Side-chain replacements in a minibinder against a bacterial type II citrate synthase

The target is a bacterial type II citrate synthase, or possibly one domain of it: MNSLQRFYQWIANTPPLFKPQAPFVTVKDILAPPLSDDENYKGNPRLGFLYQHLCTKLLTCSPRYELIAEEIQLNDATGRTIGAVDLILKNQETKQHEHWEVAIKFYLLHKGIWFGPNAHDQLHKKLDRMLTHQLKMSQREEFHQQLPLDNTPSEHLLIQGRLYVNPFSAEPIPTNCLGYELDSNQISGFWCYQSQWEQIGEPLYALSKPLWAAGNEEFLEPIDRPSDRFVHAQTQNGQFWFVVPDTWPN

The starting design is a helical minibinder of 88 residues: MSERERRRRRLRIRLYEFLLARPKATEERAREIVRDARESGMQDIISEILSVQSGATPEDRAALEEFRDGGFSVEVIAKIAVRIARSA

The two are predicted to dock like this:
């Protein structure tokens, strides 16, 4: 199975980072037909754009949803970009429109904060922006002018990924972010500093970006030694690790 | 890295795997980890990692401190570990 098909299957089968509560949604209930062997993604190679593409494909193949619009850019009267809307779906069971925002995130716990590999990316900041800005775009007059709907779409947030803790530096494992309860099953990764590399005690096998979510099928050539860059990898039994520069998150 | 250092890192990883494998945290698994720590003189690792968790009460922290010094039974500490793992 190629990396694109593996990523698609991971999206279809993986619970989101947060326990069920509005506005968080899951795609586990959506029947996930295999991607066509001919499927070829030619868009932006960044993981988030690939993720959104695959989420859209999964949702548009579902009889539960009709795709109304995607990637709607919103501009003010002067032509300045205000924001964007990822997806507008019609739920065929409820007959209501749904505004979906989708994100895939990999966060490492350090001193009570979930940091991305880019340290400016932090779960609480990302979550706040999604809840107070991105999900509100479909309530703006500019949205209604561009896509008139009979009623305001409900807000839906799909956020998947993996959370990582450092087993060599004790700190509390958080149970929530901004008052929303985390799904502790998604705290399934480890991380450490490059100087702690030997403490892992077993070989690591590097992950290319398309495999960050689903992981490797084969474990052929272990990493020889720590890099001066972020390393995302697995042990031979599939345990996910990040190894990060000693200067991170600064 | 000495053999003692390797055993210590393995215990840290085992304890975090236990904390993260909820709801599968069982008293039997906790007893194994806590007993191994006591038998190997690594009670400080149990105390360190569990004491910082939000589910640890003041009474739990006191018991974990005594465990570091050789006090309390494996059974008592294992029950504390399970309660902390299930509250996280």
């Amino acid at each position: 199975m190629n990396s694109l098909q593996r990523f698609y299957q991971w999206i279809a089968n993986t619970p989101p980072l947060f326990k069920p509560q509005a506005p968080f949604v899951t795609v586990k209930d959506i029947l996930a037909p295999p991607l066509s062997d001919d499927e070829n993604y030619k868009g932006n190679p960044r993981l988030g754009f690939l993720y959104q593409h695959l989420c859209t494909k999964l949702l548009t193949c579902s009889p539960r949803y009709e795709l109304i619009a995607e990637e709607i850019q919103l501009n003010d009267a002067t032509g300045r970009t205000i924001g964007a809307v990822d997806l507008i779906l019609k739920n065929q069971e409820t007959k209501q429109h749904e505004h979906w925002e989708v994100a895939i995130k990999f966060y490492l716990l350090h001193k009570g904060i979930w940091f991305g590999p880019n340290a400016h990316d932090q779960l609480h900041k990302k979550l706040d922006r999604m809840l107070t800005h991105q999900l509100k775009m479909s309530q703006r007059e500019e949205f209604h002018q561009q896509l008139p709907l009979d009623n305001t779409p409900s807000e839906h947030l799909l956020i998947q990924g993996r959370l990582y803790v450092n087993p060599f530096s004790a700190e509390p494992i958080p149970t929530n972010c901004l008052g929303y309860e985390l799904d502790s099953n998604q705290i399934s990764g480890f991380w450490c500093y490059q100087s702690q590399w030997e403490q892992i005690g077993e070989p690591l096998y590097a992950l290319s970006k398309p495999l960050w979510a689903a992981g490797n099928e084969e474990f052929l050539e272990p990493i020889d030694r720590p890099s001066d860059r972020f390393v995302h990898a697995q042990t031979q039994n599939g345990q996910f690790w990040f190894v990060v520069p000693d200067t991170w998150p600064n | 890295m000495s053999e003692r250092e390797r055993r210590r890192r393995r215990l840290r990883i085992r304890l975090y795997e236990f904390l993260l494998a909820r709801p599968k945290a069982t008293e039997e698994r906790a007893r194994e980890i806590v007993r191994d720590a006591r038998e190997s003189g690594m009670q400080d690792i149990i105390s360190e990692i569990l004491s910082v968790q939000s589910g640890a009460t003041p009474e739990d922290r006191a018991a974990l401190e005594e465990f570091r010094d050789g006090g309390f039974s494996v059974e008592v500490i294992a029950k504390i570990a399970v309660r902390i793992a299930r509250s996280a």

The site is made largely of loops. One runs from target N166 to T175 and presents the nonpolar side chains of P167, F168 and I173. Strand residues V165 and F190 and loop residue I187 extend this hydrophobic surface, while S184, N185, E198 and Q199 offer polar groups from helical segments.

In the starting design, the binder's first helix meets the site through R9, R12, I13, Y16, E17, L19 and L20. Binder E48 and V52 on the third helix, and Q53 just after it, lie against the target loop around A170 to I173. Every structure and binding outcome described here is computed, not measured. Each variant is compared with the working design, the best sequence up to that point.

Binder replacement Q53T is predicted to be deleterious. The glutamine reaches from the loop after the third helix to hydrogen-bond with the backbone of target E171 and I173. Threonine is shorter and probably cannot span that distance, but the variant has no reliable modelled placement on the target, so its contacts are unknown. The starting sequence remains the working design.

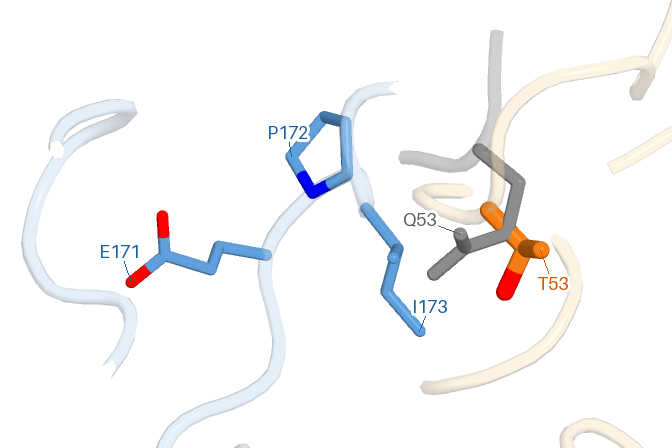
Binder Q53T beside target E171, P172 and I173, with the old side chain in gray, the new one in orange and target residues in blue. In every panel, a dashed line is a polar contact in that particular model; only those that persist from model to model count as bonds in the text.

V52S, on the binder's third helix, is expected to reduce affinity. Valine rests against target A170 and E171, whereas the serine variant cannot be positioned with confidence. A small polar side chain plausibly covers this part of the loop less well than a branched nonpolar one. V52 stays.

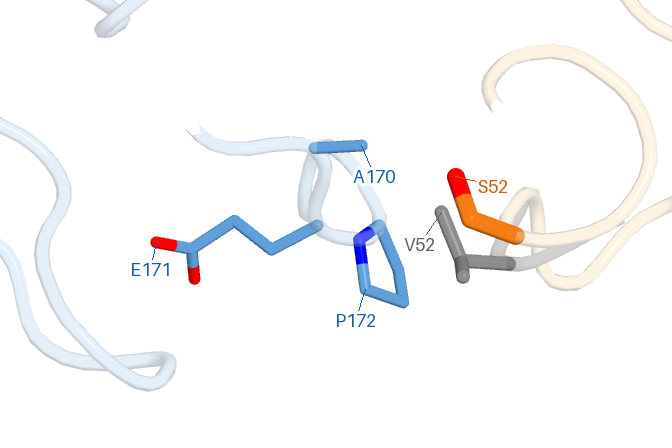
Binder V52S with target A170, E171 and P172.

In the binder's first helix, Y16S is predicted to be deleterious. The tyrosine lies against target V165, P167, I173 and F190, bridging the loop and the strands. Serine has almost none of that hydrophobic surface, which is the likely cost, although the variant's complex is too uncertain to inspect. The working design keeps its tyrosine.

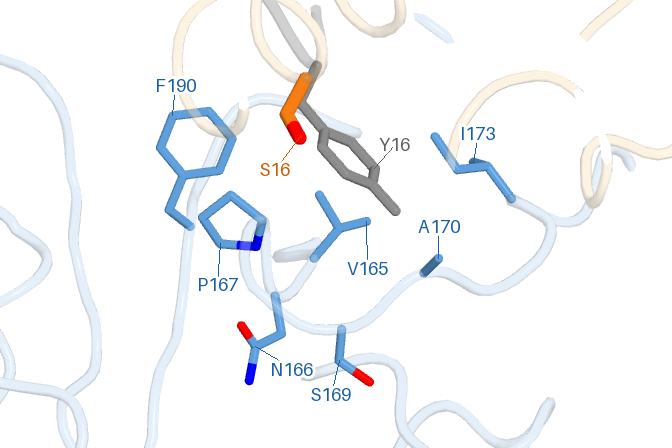
Binder Y16S among target residues including V165, P167, I173 and F190.

A88L, at the binder's C terminus, is expected to enhance affinity greatly. The alanine only grazes target T175. Leucine settles against target I173, and its backbone forms a hydrogen bond with target S184. The longer side chain seems to tie the end of the chain into the hydrophobic patch that binder Y16 already uses. A88L is carried forward into the working design.

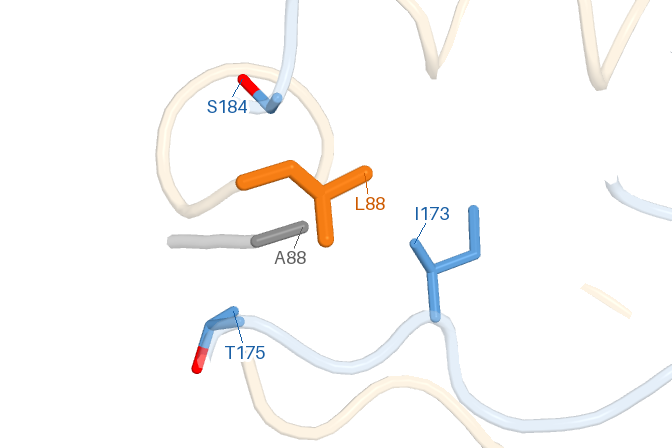
Binder A88L with target I173, T175 and S184.

Binder Y16I is predicted to be strongly deleterious. Isoleucine still touches target P167 and F190 but no longer reaches V165 or I173. Binder L20 picks up contact with target I173, while the hydrogen bond from the binder's L88 backbone to target S184 disappears. Hydrophobic character alone appears insufficient, presumably because a short branched chain cannot cover what the ring covers. The replacement is set aside.

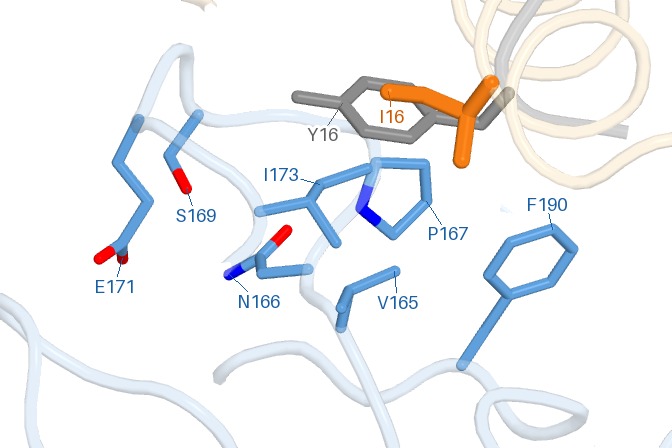
Binder Y16I and nearby target residues, including V165, P167, I173 and F190.

A large drop in affinity is expected from binder Y16L. Leucine likewise holds target P167 and F190 and gives up V165 and I173. Binder L20 again meets target I173, but binder I13 loses target F168, and binder L88 loses its backbone hydrogen bond to target S184. Since moving the branch point does not help, the missing property is probably the length and flat face of tyrosine. Y16 is retained.

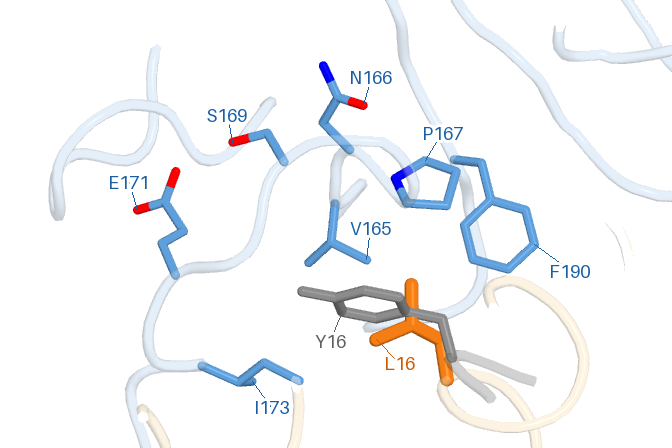
Binder Y16L with target V165, P167, I173, F190 and their neighbours.

R6L, early in the binder's first helix, is predicted to be deleterious. Neither arginine nor leucine makes a persistent contact with the target, so the contacts do not explain the result. The arginine might contribute a longer-range attraction to target E198, or simply suit a position outside the interface better, but both ideas are conjecture. R6 stays.

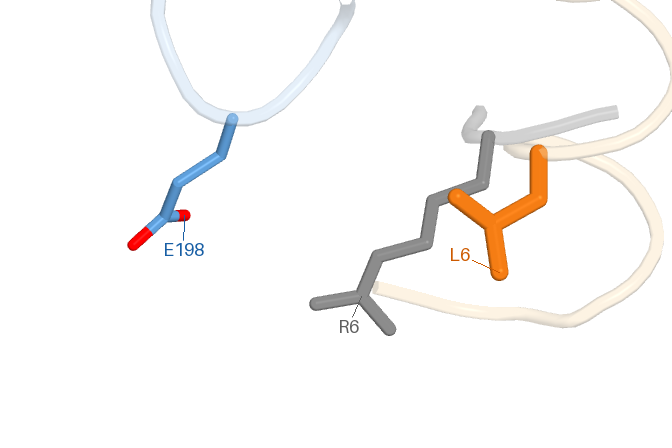
Binder R6L with target E198.

F72M, in a binder loop, is predicted to be beneficial. Both the phenylalanine and the methionine lie away from the target, and no contact accounts for the gain. A flexible methionine may let the binder's own structure settle more favorably than a rigid ring does. The working design now carries F72M along with A88L.

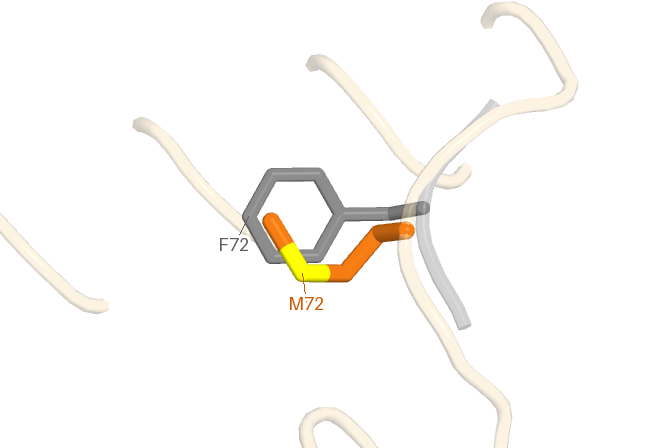
Binder F72M, with no target residue near enough to be drawn.

On this updated background, binder Y16L is expected to reduce affinity sharply. Once more the leucine keeps target P167 and F190 and loses V165 and I173. Its neighbours add contacts, binder I13 with target F190 and binder L20 with target I173, but these apparently cannot stand in for a ring that spans the patch. The tyrosine remains.

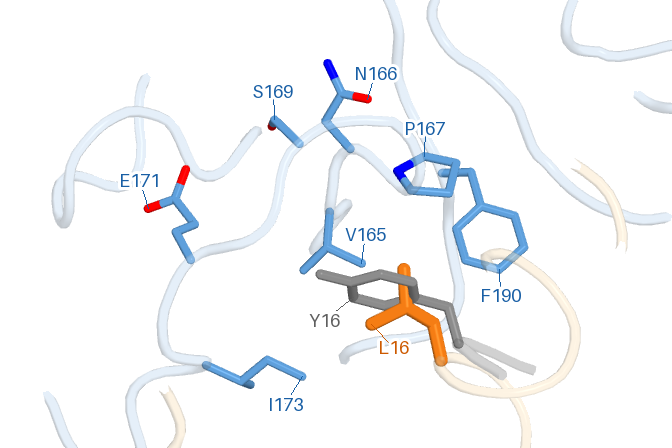
Binder Y16L shown against target residues including V165, P167, I173 and F190.

E39A, on the binder's second helix, is predicted to be neutral. Neither side chain engages the target steadily, which fits a position whose charge matters little to the interface. Binder L20 gains contact with target F190 in this model, without any evident benefit. The working design is unchanged.

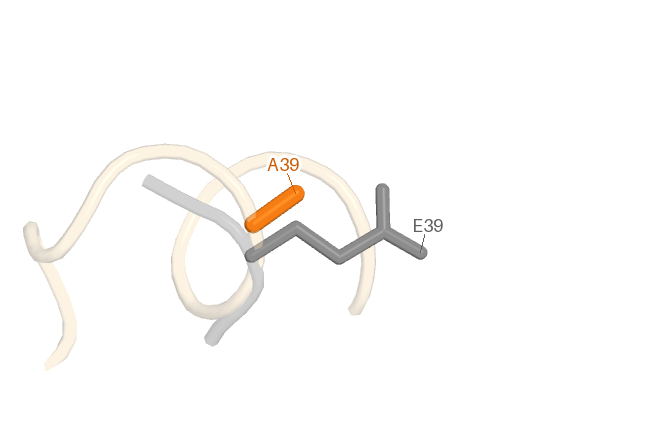
Binder E39A, with no target residue within drawing range.

Affinity is expected to fall with binder L88W. Tryptophan preserves the leucine's contact with target I173 and the backbone hydrogen bond to S184, and it also presses against target S184 and I187. No lost contact explains the outcome. The bulky indole may be awkward to accommodate here, and touching more of the target need not mean fitting it better. L88 is kept.

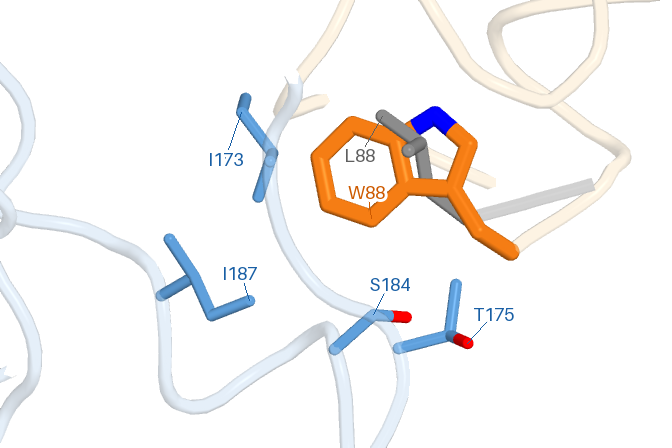
Binder L88W with target I173, T175, S184 and I187.

R22Q, in the loop after the binder's first helix, is expected to leave affinity about the same. Arginine lies against target S184 and hydrogen-bonds to it. Glutamine keeps that hydrogen bond and leans on target N185 instead. The positive charge therefore looks dispensable at this polar part of the site. With nothing gained, R22 stays.

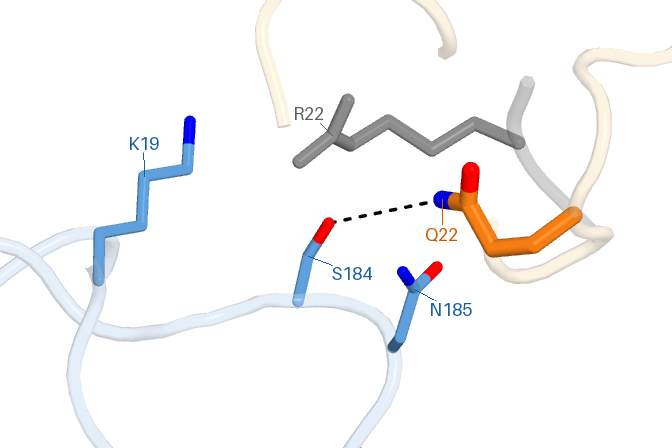
Binder R22Q with target K19, S184 and N185.

R9A, in the binder's first helix, is predicted to be strongly beneficial. In the working design the arginine lies along target Q199 and hydrogen-bonds to it, while alanine keeps only the packing. The contacts alone do not explain so large a gain. Possibly the hydrogen bond does not repay the cost of ordering and partly desolvating a long charged side chain, whereas alanine favors the helix and needs little room. R9A joins F72M and A88L in the working design.

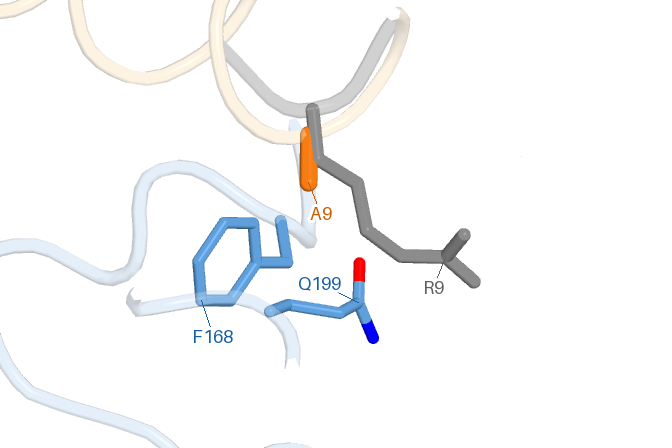
Binder R9A with target F168 and Q199.

The prediction for T26S, in a binder loop, is neutral. Neither residue has a lasting contact with the target, and serine keeps the hydroxyl while dropping only a methyl group, so the binder probably changes very little. The replacement is not carried forward.

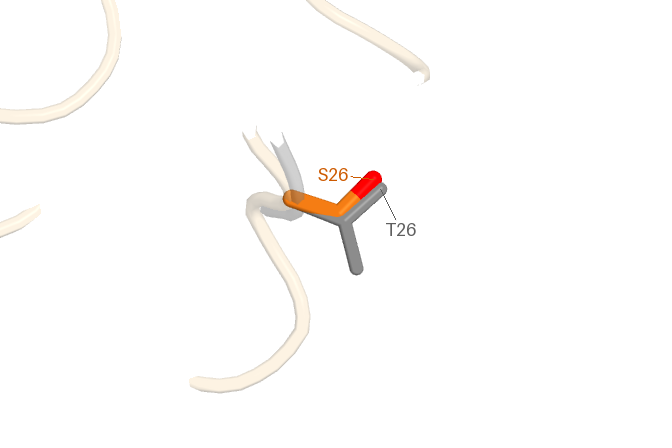
Binder T26S, too far from the target for any of its residues to be drawn.

With R9A, F72M and A88L in place, binder Q53T is predicted to be neutral. Threonine gives up the glutamine's hydrogen bonds to the backbone of target E171 and I173 and only brushes I173. Binder Y16 also loses contact with target I173, and binder V52 with target P172, but binder S54 now hydrogen-bonds to the backbone of target I173. That substitute bond, or better anchoring elsewhere, may explain why a replacement predicted to be deleterious in the starting design is tolerated here. The working design keeps Q53.

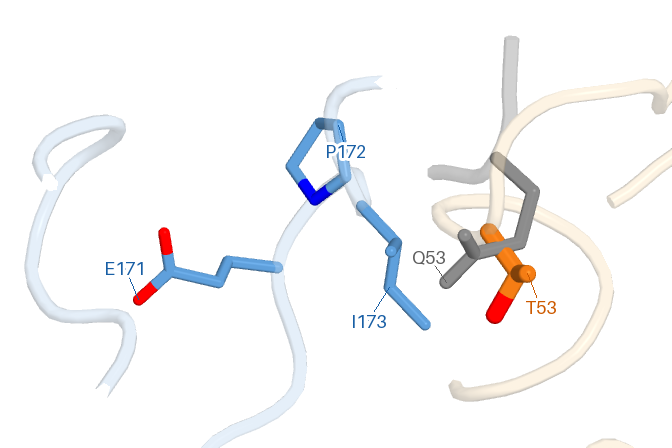
Binder Q53T alongside target E171, P172 and I173.

Little change in affinity is expected from binder L88F. Phenylalanine sits against target I173 as leucine does, although the backbone hydrogen bond to target S184 is lost. Since the tryptophan variant keeps that bond and fares worse than leucine, a suitably sized hydrophobic group on I173 seems to matter more than the bond. Leucine remains in place.

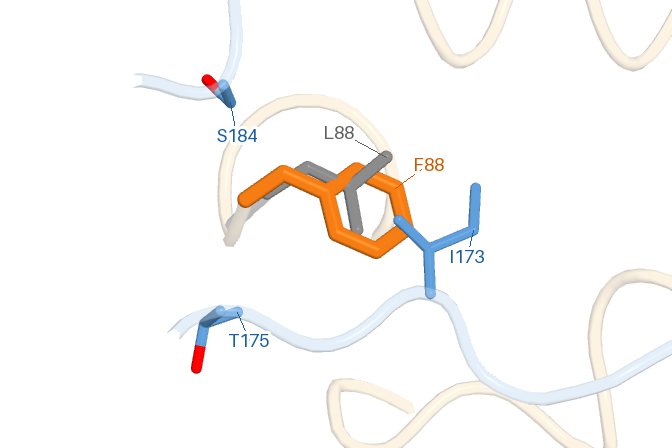
Binder L88F with target I173, T175 and S184.

Binder R22K is predicted to be neutral. The arginine hydrogen-bonds to target S184 but also sits near the positive charge of target K19. Lysine does neither and rests against target N185. Losing a favorable interaction together with an unfavorable one may balance out, or, as R22Q also suggests, the position may simply contribute little. R22 is retained.

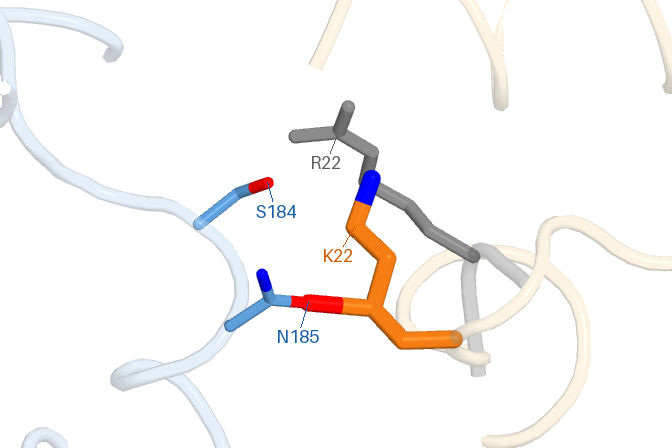
Binder R22K with target S184 and N185.

The best design of the series carries R9A, F72M and A88L. It has a confidently modelled interface and is predicted to bind far better than the starting design. Its sequence is: MSERERRRARLRIRLYEFLLARPKATEERAREIVRDARESGMQDIISEILSVQSGATPEDRAALEEFRDGGMSVEVIAKIAVRIARSL

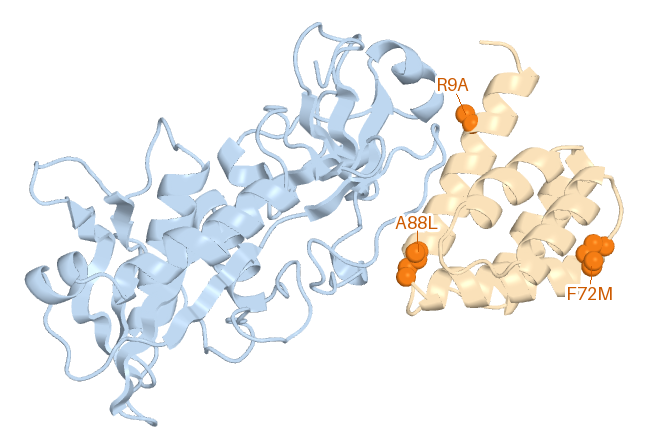
The whole final complex, with the target in pale blue, the binder in pale orange and the side chains changed by R9A, F72M and A88L as orange spheres.

The predictions favor a binder that covers the hydrophobic surface formed by target V165, P167, F168, I173, I187 and F190. Binder Y16 is central to that coverage, and serine, isoleucine and leucine are all predicted to be poorer there, though no other aromatic residue is examined. Around it in the final model, binder I13 meets target P167, F168, I200 and W241, binder L20 covers target I187 and F190, and binder R12 and E17 lie against target F168 and F190 respectively. These four positions are not varied, so their roles rest on the modelled contacts alone. At binder position 88, the predictions favor leucine or phenylalanine against target I173, and at position 9 they strongly prefer alanine to arginine beside target Q199.

Along the target loop from A170 to I173, the models favor valine over serine at binder position 52. They also suggest a use for a polar side chain that reaches the target backbone, supplied by binder Q53 or, in one variant, S54. Binder position 22 accepts arginine, glutamine or lysine. Outside the interface, methionine is preferred to phenylalanine at 72 and arginine to leucine at 6, for reasons the contacts do not reveal. At the interface itself, the predictions argue against shrinking Y16, placing serine at 52, keeping arginine at 9, or giving position 88 a side chain as small as alanine or as bulky as tryptophan.